Changing a minibinder against FlgN, step by step

An arginine stands between a glutamate and a pair of greasy side chains on one helix of FlgN, a bacterial flagellar protein, offering a binder both charge and nonpolar surface. All structures and changes in binding described here are predictions, not measurements.

The target sequence is: MIKNLLEKKLALLEELKGQLQEQAKAVDEDDEPLLSRILDAKEKVIESLIKDDRELDKQVAALDEKNRVAIANRLQEIGIQIEKETEKIAEMENDCEKKLMNERFDLFEKMKSLKNGRTLLKGYGSSPRIKPKFKGSI

The starting binder is: GKQSYKEYLLDEFPMIIVLKEILDTALEKFKDDPEKISEVMDVLMDSYNEISKLNKPYKDFFELLNKRLDKIGFFKN

That arginine is the target's Arg104. The three-helix binder initially meets FlgN through its first two helices. Each step alters the template, the best design so far, and is compared with it.

The first step makes P14G in helix 1 and D70K in helix 3, and predicted affinity is higher. Neither old residue holds a steady contact, and afterwards Gly14 only grazes the target's Glu32 while Lys70 stays clear. Nearby, the binder's Leu10 gains the target's Leu35 and its Phe13 gains Asp31, although its Tyr5 loses a backbone hydrogen bond to Glu93. Removing a proline may let helix 1 settle differently, but the two changes cannot be separated. Both enter the template.

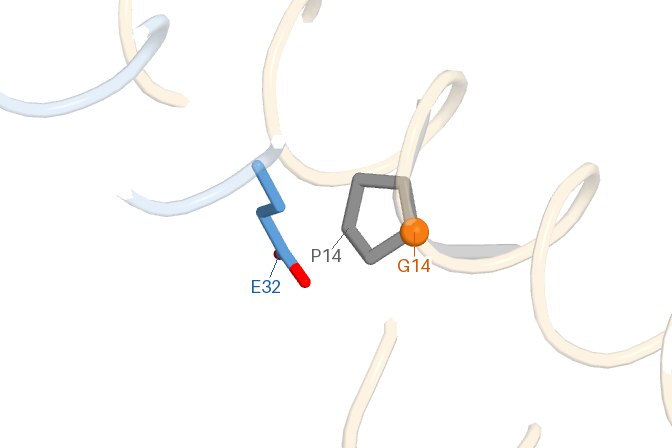
P14G beside the target's Glu32, with the old side chain gray, the new one orange and target residues blue. Dashes in these pictures mark polar contacts in a single prediction; only those that persist from model to model count as bonds in the text.

With L19P in helix 1 and E35W in helix 2, the design ranks far worse. The binder's Leu19 had rested on the target's Leu107, and its Glu35 had brushed Arg118; now the complex cannot be modelled reliably. Proline lacks the backbone hydrogen a helix needs and is the likelier cause, though the tryptophan may contribute. Both are dropped.

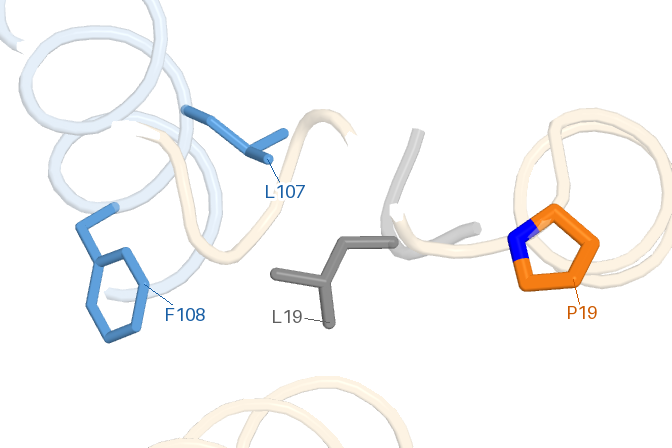
L19P near the target's Leu107 and Phe108, with the variant laid onto the earlier design's pose.

L27F in helix 1 and Y48Q in helix 2 are together predicted to diminish binding. The binder's Tyr48 had hydrogen-bonded to the target's Arg104 and lain against both it and Phe108, whereas glutamine keeps only Phe108. Phe27 hardly reaches the target's Leu114, which leucine had covered. The binder also shifts, its Leu23 trading the target's Lys110 and Leu114 for Met111. Lost packing may explain the result, and the template stands.

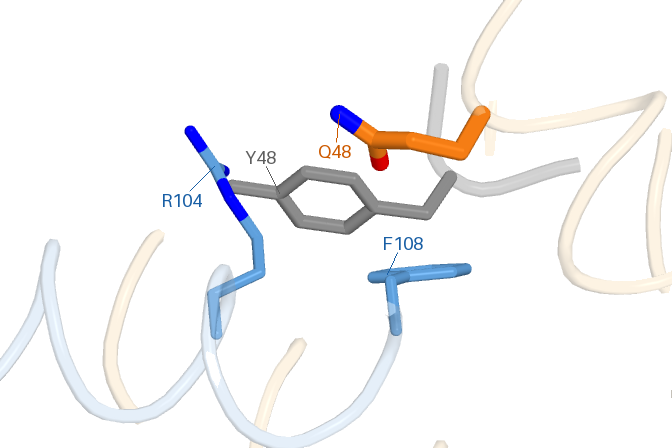
Y48Q with the target's Arg104 and Phe108.

Next comes F13L alone, in helix 1, and the modelled interface improves. Leucine keeps the phenylalanine's contacts with the target's Asp30, Glu32, Leu35 and Leu100 but gives up Val27 and Asp31, and the binder's Ile16 leaves Leu100. These losses do not explain a gain; perhaps the smaller, flexible side chain sits more comfortably between the target's leucines. Leu13 is carried forward.

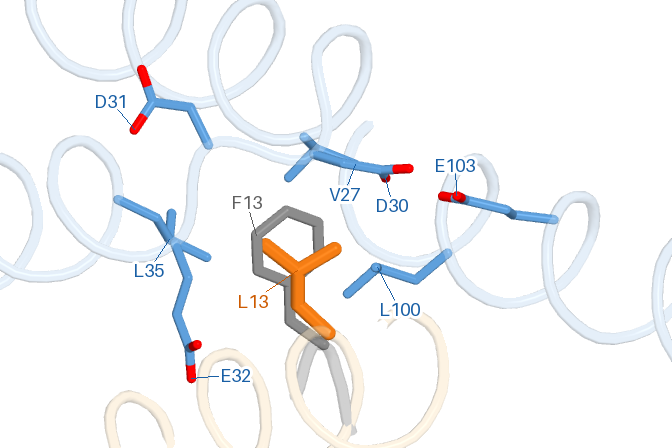
F13L among the target's Val27, Asp30, Asp31, Glu32, Leu35 and Leu100.

One turn earlier, L10F is computed to be unfavorable. The binder's Leu10 lies across the target's Leu35, Ser36 and Leu39. The ring keeps Ser36 but exchanges the leucines for Glu32, a poor partner for a nonpolar group. New packing by the binder's Leu9 and Ile17 evidently fails to compensate, so Leu10 stays.

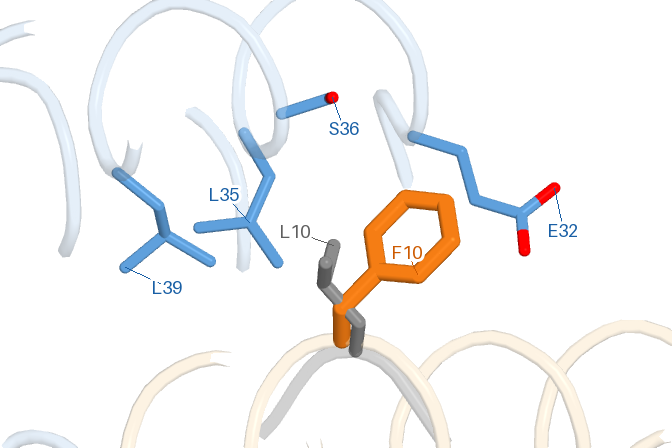
L10F with the target's Glu32, Leu35, Ser36 and Leu39.

L19V leaves predicted affinity about the same. Valine retains the target's Leu107 and adds Met111, while the binder's Tyr48 loses its hydrogen bond to Arg104. A smaller aliphatic residue seems adequate on this greasy patch, but it is not adopted.

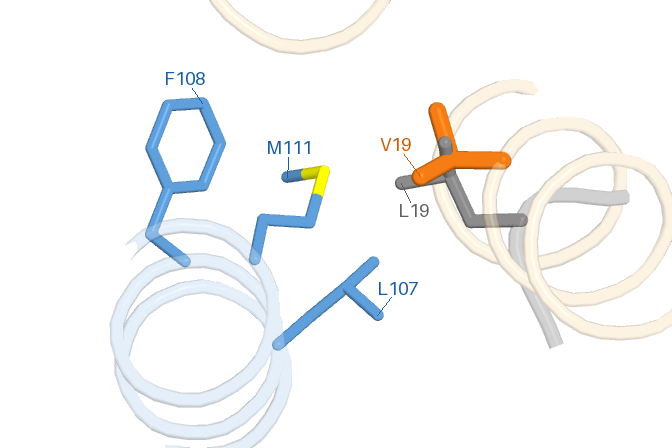
L19V facing the target's Leu107, Phe108 and Met111.

The pair L13S and I17R, both in helix 1, ranks worse. Serine only skims the target's Glu32, Leu35 and Leu100, where leucine had packed. Arg17 keeps isoleucine's contact with the target's Asp30 and adds a salt bridge to Glu32. An exposed charge pair plausibly cannot repay the lost nonpolar burial, and neither change is kept.

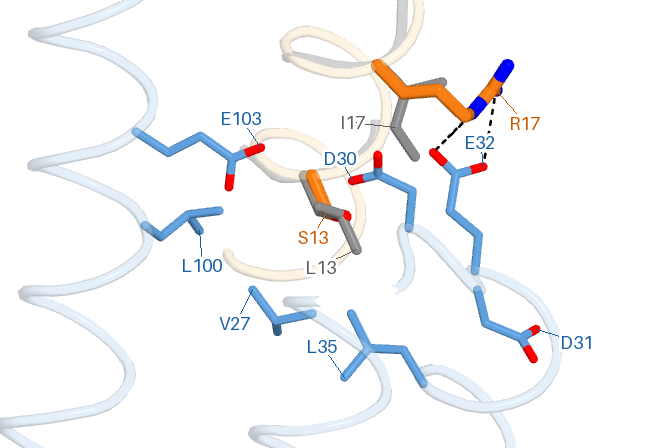
L13S and I17R near the target's Asp30, Glu32, Leu35 and Leu100.

After I17Y and K20R, predicted affinity is much lower. The binder's Lys20, midway along helix 1, had bridged the target's Asp30 and Glu103 and leaned on Leu107. Arginine has the same charge, yet loses these salt bridges and scarcely meets Leu107. Tyr17 also lets go of Asp30. Either larger side chain could be upsetting the fit at this acidic spot, and the template keeps Ile17 and Lys20.

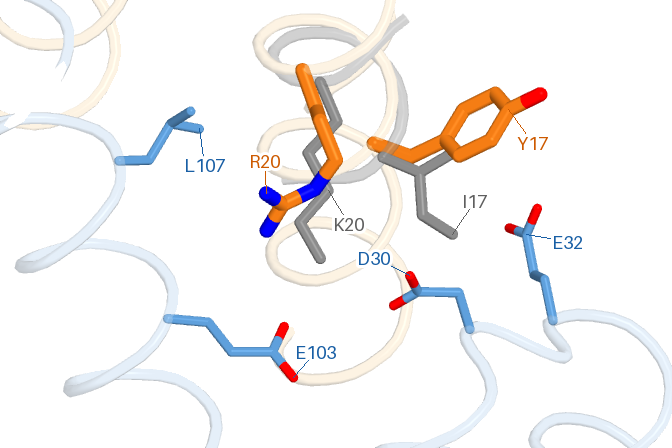
K20R and I17Y with the target's Asp30, Glu32, Glu103 and Leu107.

Combining L19F with Y48T makes the modelled interface deteriorate. Phe19 spreads from the target's Leu107 onto Phe108 and Met111, but the binder's Lys20 loses Leu107. Thr48, like the earlier glutamine, keeps Phe108 and abandons Arg104. Since the hydrogen bond vanished without penalty under L19V, the tyrosine's ring may matter more than its hydroxyl, although no step changes it alone. The pair is discarded.

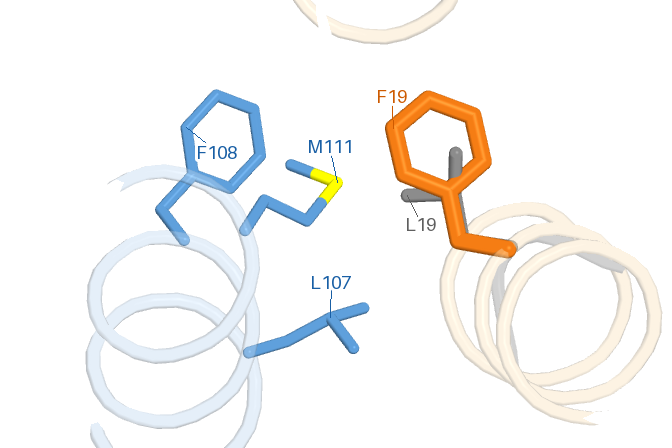
L19F against the target's Leu107, Phe108 and Met111.

L10Y and I16T, in helix 1, lower predicted affinity. Tyr10 behaves as phenylalanine did, leaving the target's Leu35 and Leu39 for Glu32 while keeping Ser36. Thr16 holds the target's Glu103 but loses isoleucine's contact with Arg104. The repeated pattern suggests that rings fit position 10 poorly, though threonine may add to the cost. The template is unchanged.

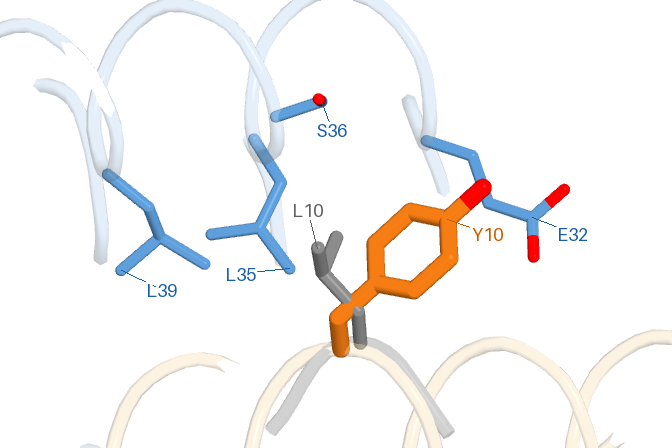
L10Y with the target's Glu32, Leu35, Ser36 and Leu39.

In helix 3, Y58K and F62I are predicted to boost binding. Neither aromatic residue had a lasting contact with FlgN. Now Lys58 forms a salt bridge with the target's Glu32, and Ile62 nestles against Ile138 at the end of the target's tail. Opposite charges and matched nonpolar surfaces could each help, so the credit is shared, and both changes join the template.

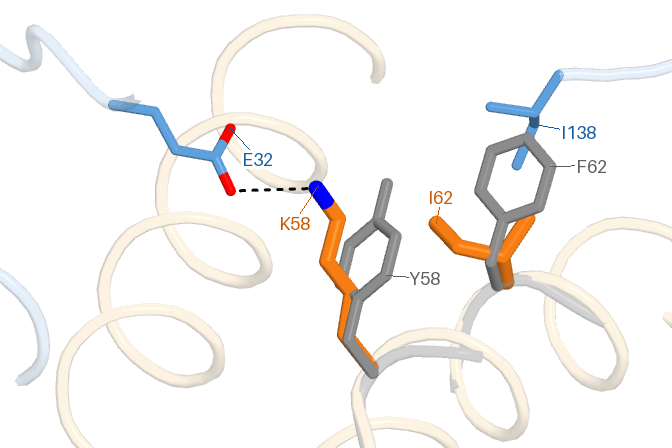
Y58K and F62I with the target's Glu32 and Ile138, the old binder laid onto the new pose.

T25D in helix 1 and K59V in helix 3 rank about level with the template. The binder's Thr25 had touched Phe134 in the target's tail, while aspartate merely brushes Pro132. Position 59 stays away from the target either way. The Phe134 contact here appears dispensable, and neither change is retained.

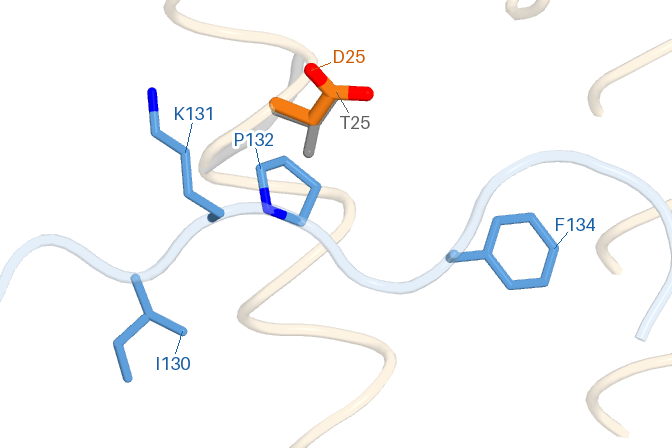
T25D near the target's Ile130, Lys131, Pro132 and Phe134.

I17E with E21P, both in helix 1, is computed to be strongly unfavorable. Glu17 gives up isoleucine's packing on the target's Asp30 and brings negative charge close to Glu32. Pro21 loses a faint contact with the target's Phe134, and the binder's Tyr5 no longer rests on Glu93. Repulsion and a distorted helix are both plausible causes. Both changes are set aside.

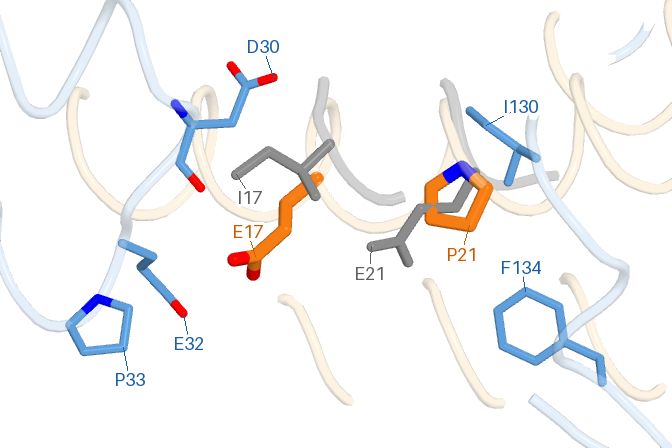
I17E and E21P near the target's Asp30, Glu32, Pro33, Ile130 and Phe134.

In helix 2, M41V and D42E have little effect on predicted binding. Valine keeps the target's Met111 and Lys115 but no longer reaches Leu114. Glu42 loses aspartate's salt bridge to Lys115, and the binder's Met45 also leaves that lysine. The contacts do not explain why this costs so little, though exposed salt bridges are often weak. The template remains.

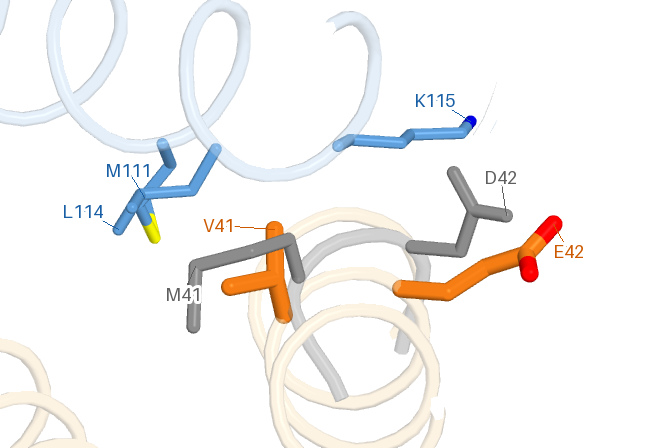
M41V and D42E facing the target's Met111, Leu114 and Lys115.

E21D alone is computed to be neutral. Glutamate had grazed the target's Phe134, and aspartate grazes both Phe134 and Arg129. Shortening an acid at the rim apparently matters little, and Glu21 stays.

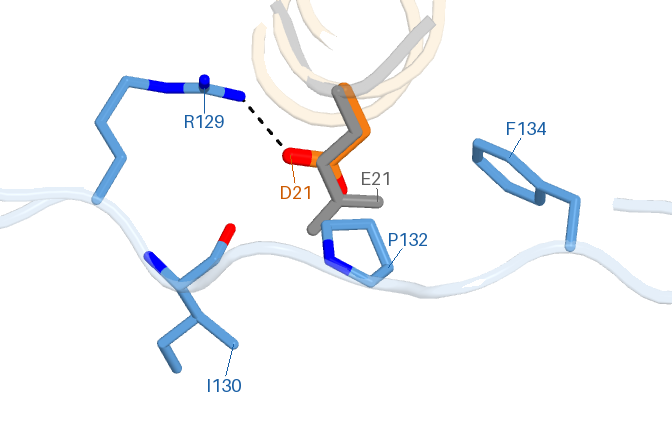
E21D near the target's Arg129, Ile130, Pro132 and Phe134.

With L27A in helix 1 and I37A in helix 2, the modelled interface is about as good as before. Both alanines fall short of the target's Leu114, which Leu27 had packed against and Ile37 had brushed. The binder's Ser38 loses its hydrogen bond to the backbone of Lys115, its Leu13 leaves Asp30, and its Ile16 moves from Arg104 to Leu100. This end of the interface seems forgiving, but the alanines are not kept.

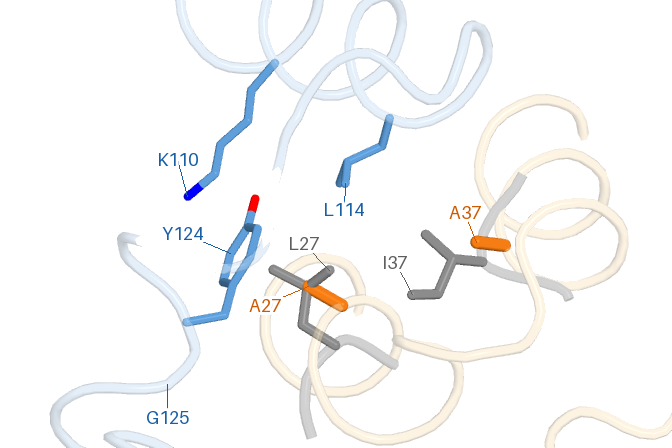
L27A and I37A near the target's Lys110, Leu114, Tyr124 and Gly125.

T25V leaves the ranking essentially unchanged. Valine, similar in shape to threonine, rests on the same target residue, Phe134, while the binder's Met45 loses Lys115. Like the aspartate result, this suggests that position 25 is undemanding, and threonine remains.

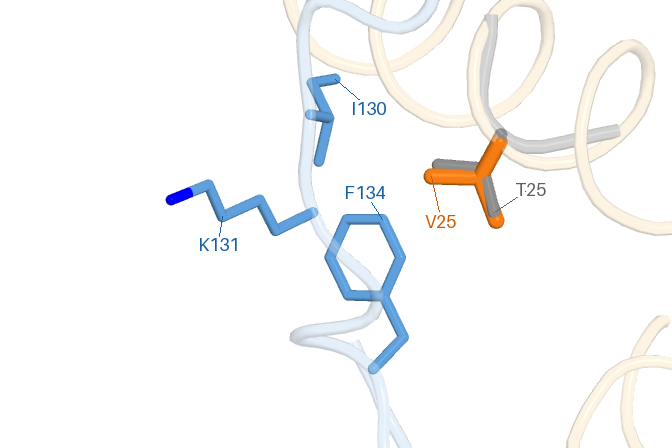
T25V beside the target's Ile130, Lys131 and Phe134.

The best design carries F13L, P14G, Y58K, F62I and D70K. It ranks far better than the start, and its interface is predicted with confidence.

Its sequence is: GKQSYKEYLLDELGMIIVLKEILDTALEKFKDDPEKISEVMDVLMDSYNEISKLNKPKKDFIELLNKRLKKIGFFKN

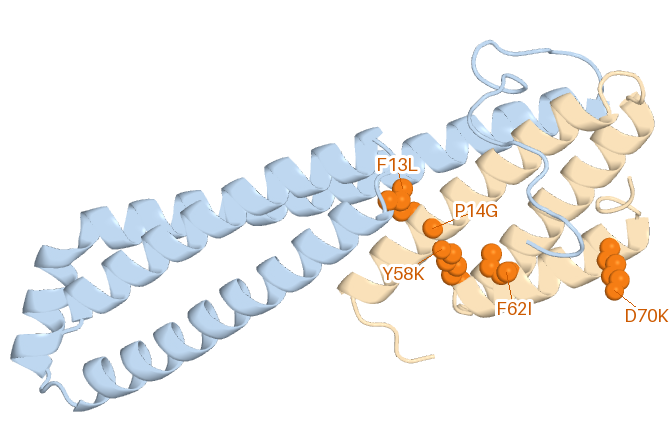
The whole final complex, with the target pale blue, the binder pale orange and side chains that differ from the start as orange spheres.

The predictions favor leucines at binder positions 10 and 13, covering the target's Leu35, Leu39 and Leu100, and leucine or valine at 19, over Leu107. They support keeping Ile16 and Tyr48 against the target's Arg104, and Ile17 and Lys20 at the acidic patch around Asp30 and Glu103, although these were changed only in pairs. They also favor Lys58 with Ile62, reaching the target's Glu32 and Ile138, and Gly14 with Lys70. Binder positions 25, 27, 37, 41 and 42 appear more tolerant. The models argue against rings at position 10 and, less certainly, against a small polar residue at 13, negative charge beside the target's Glu32, and proline within helix 1.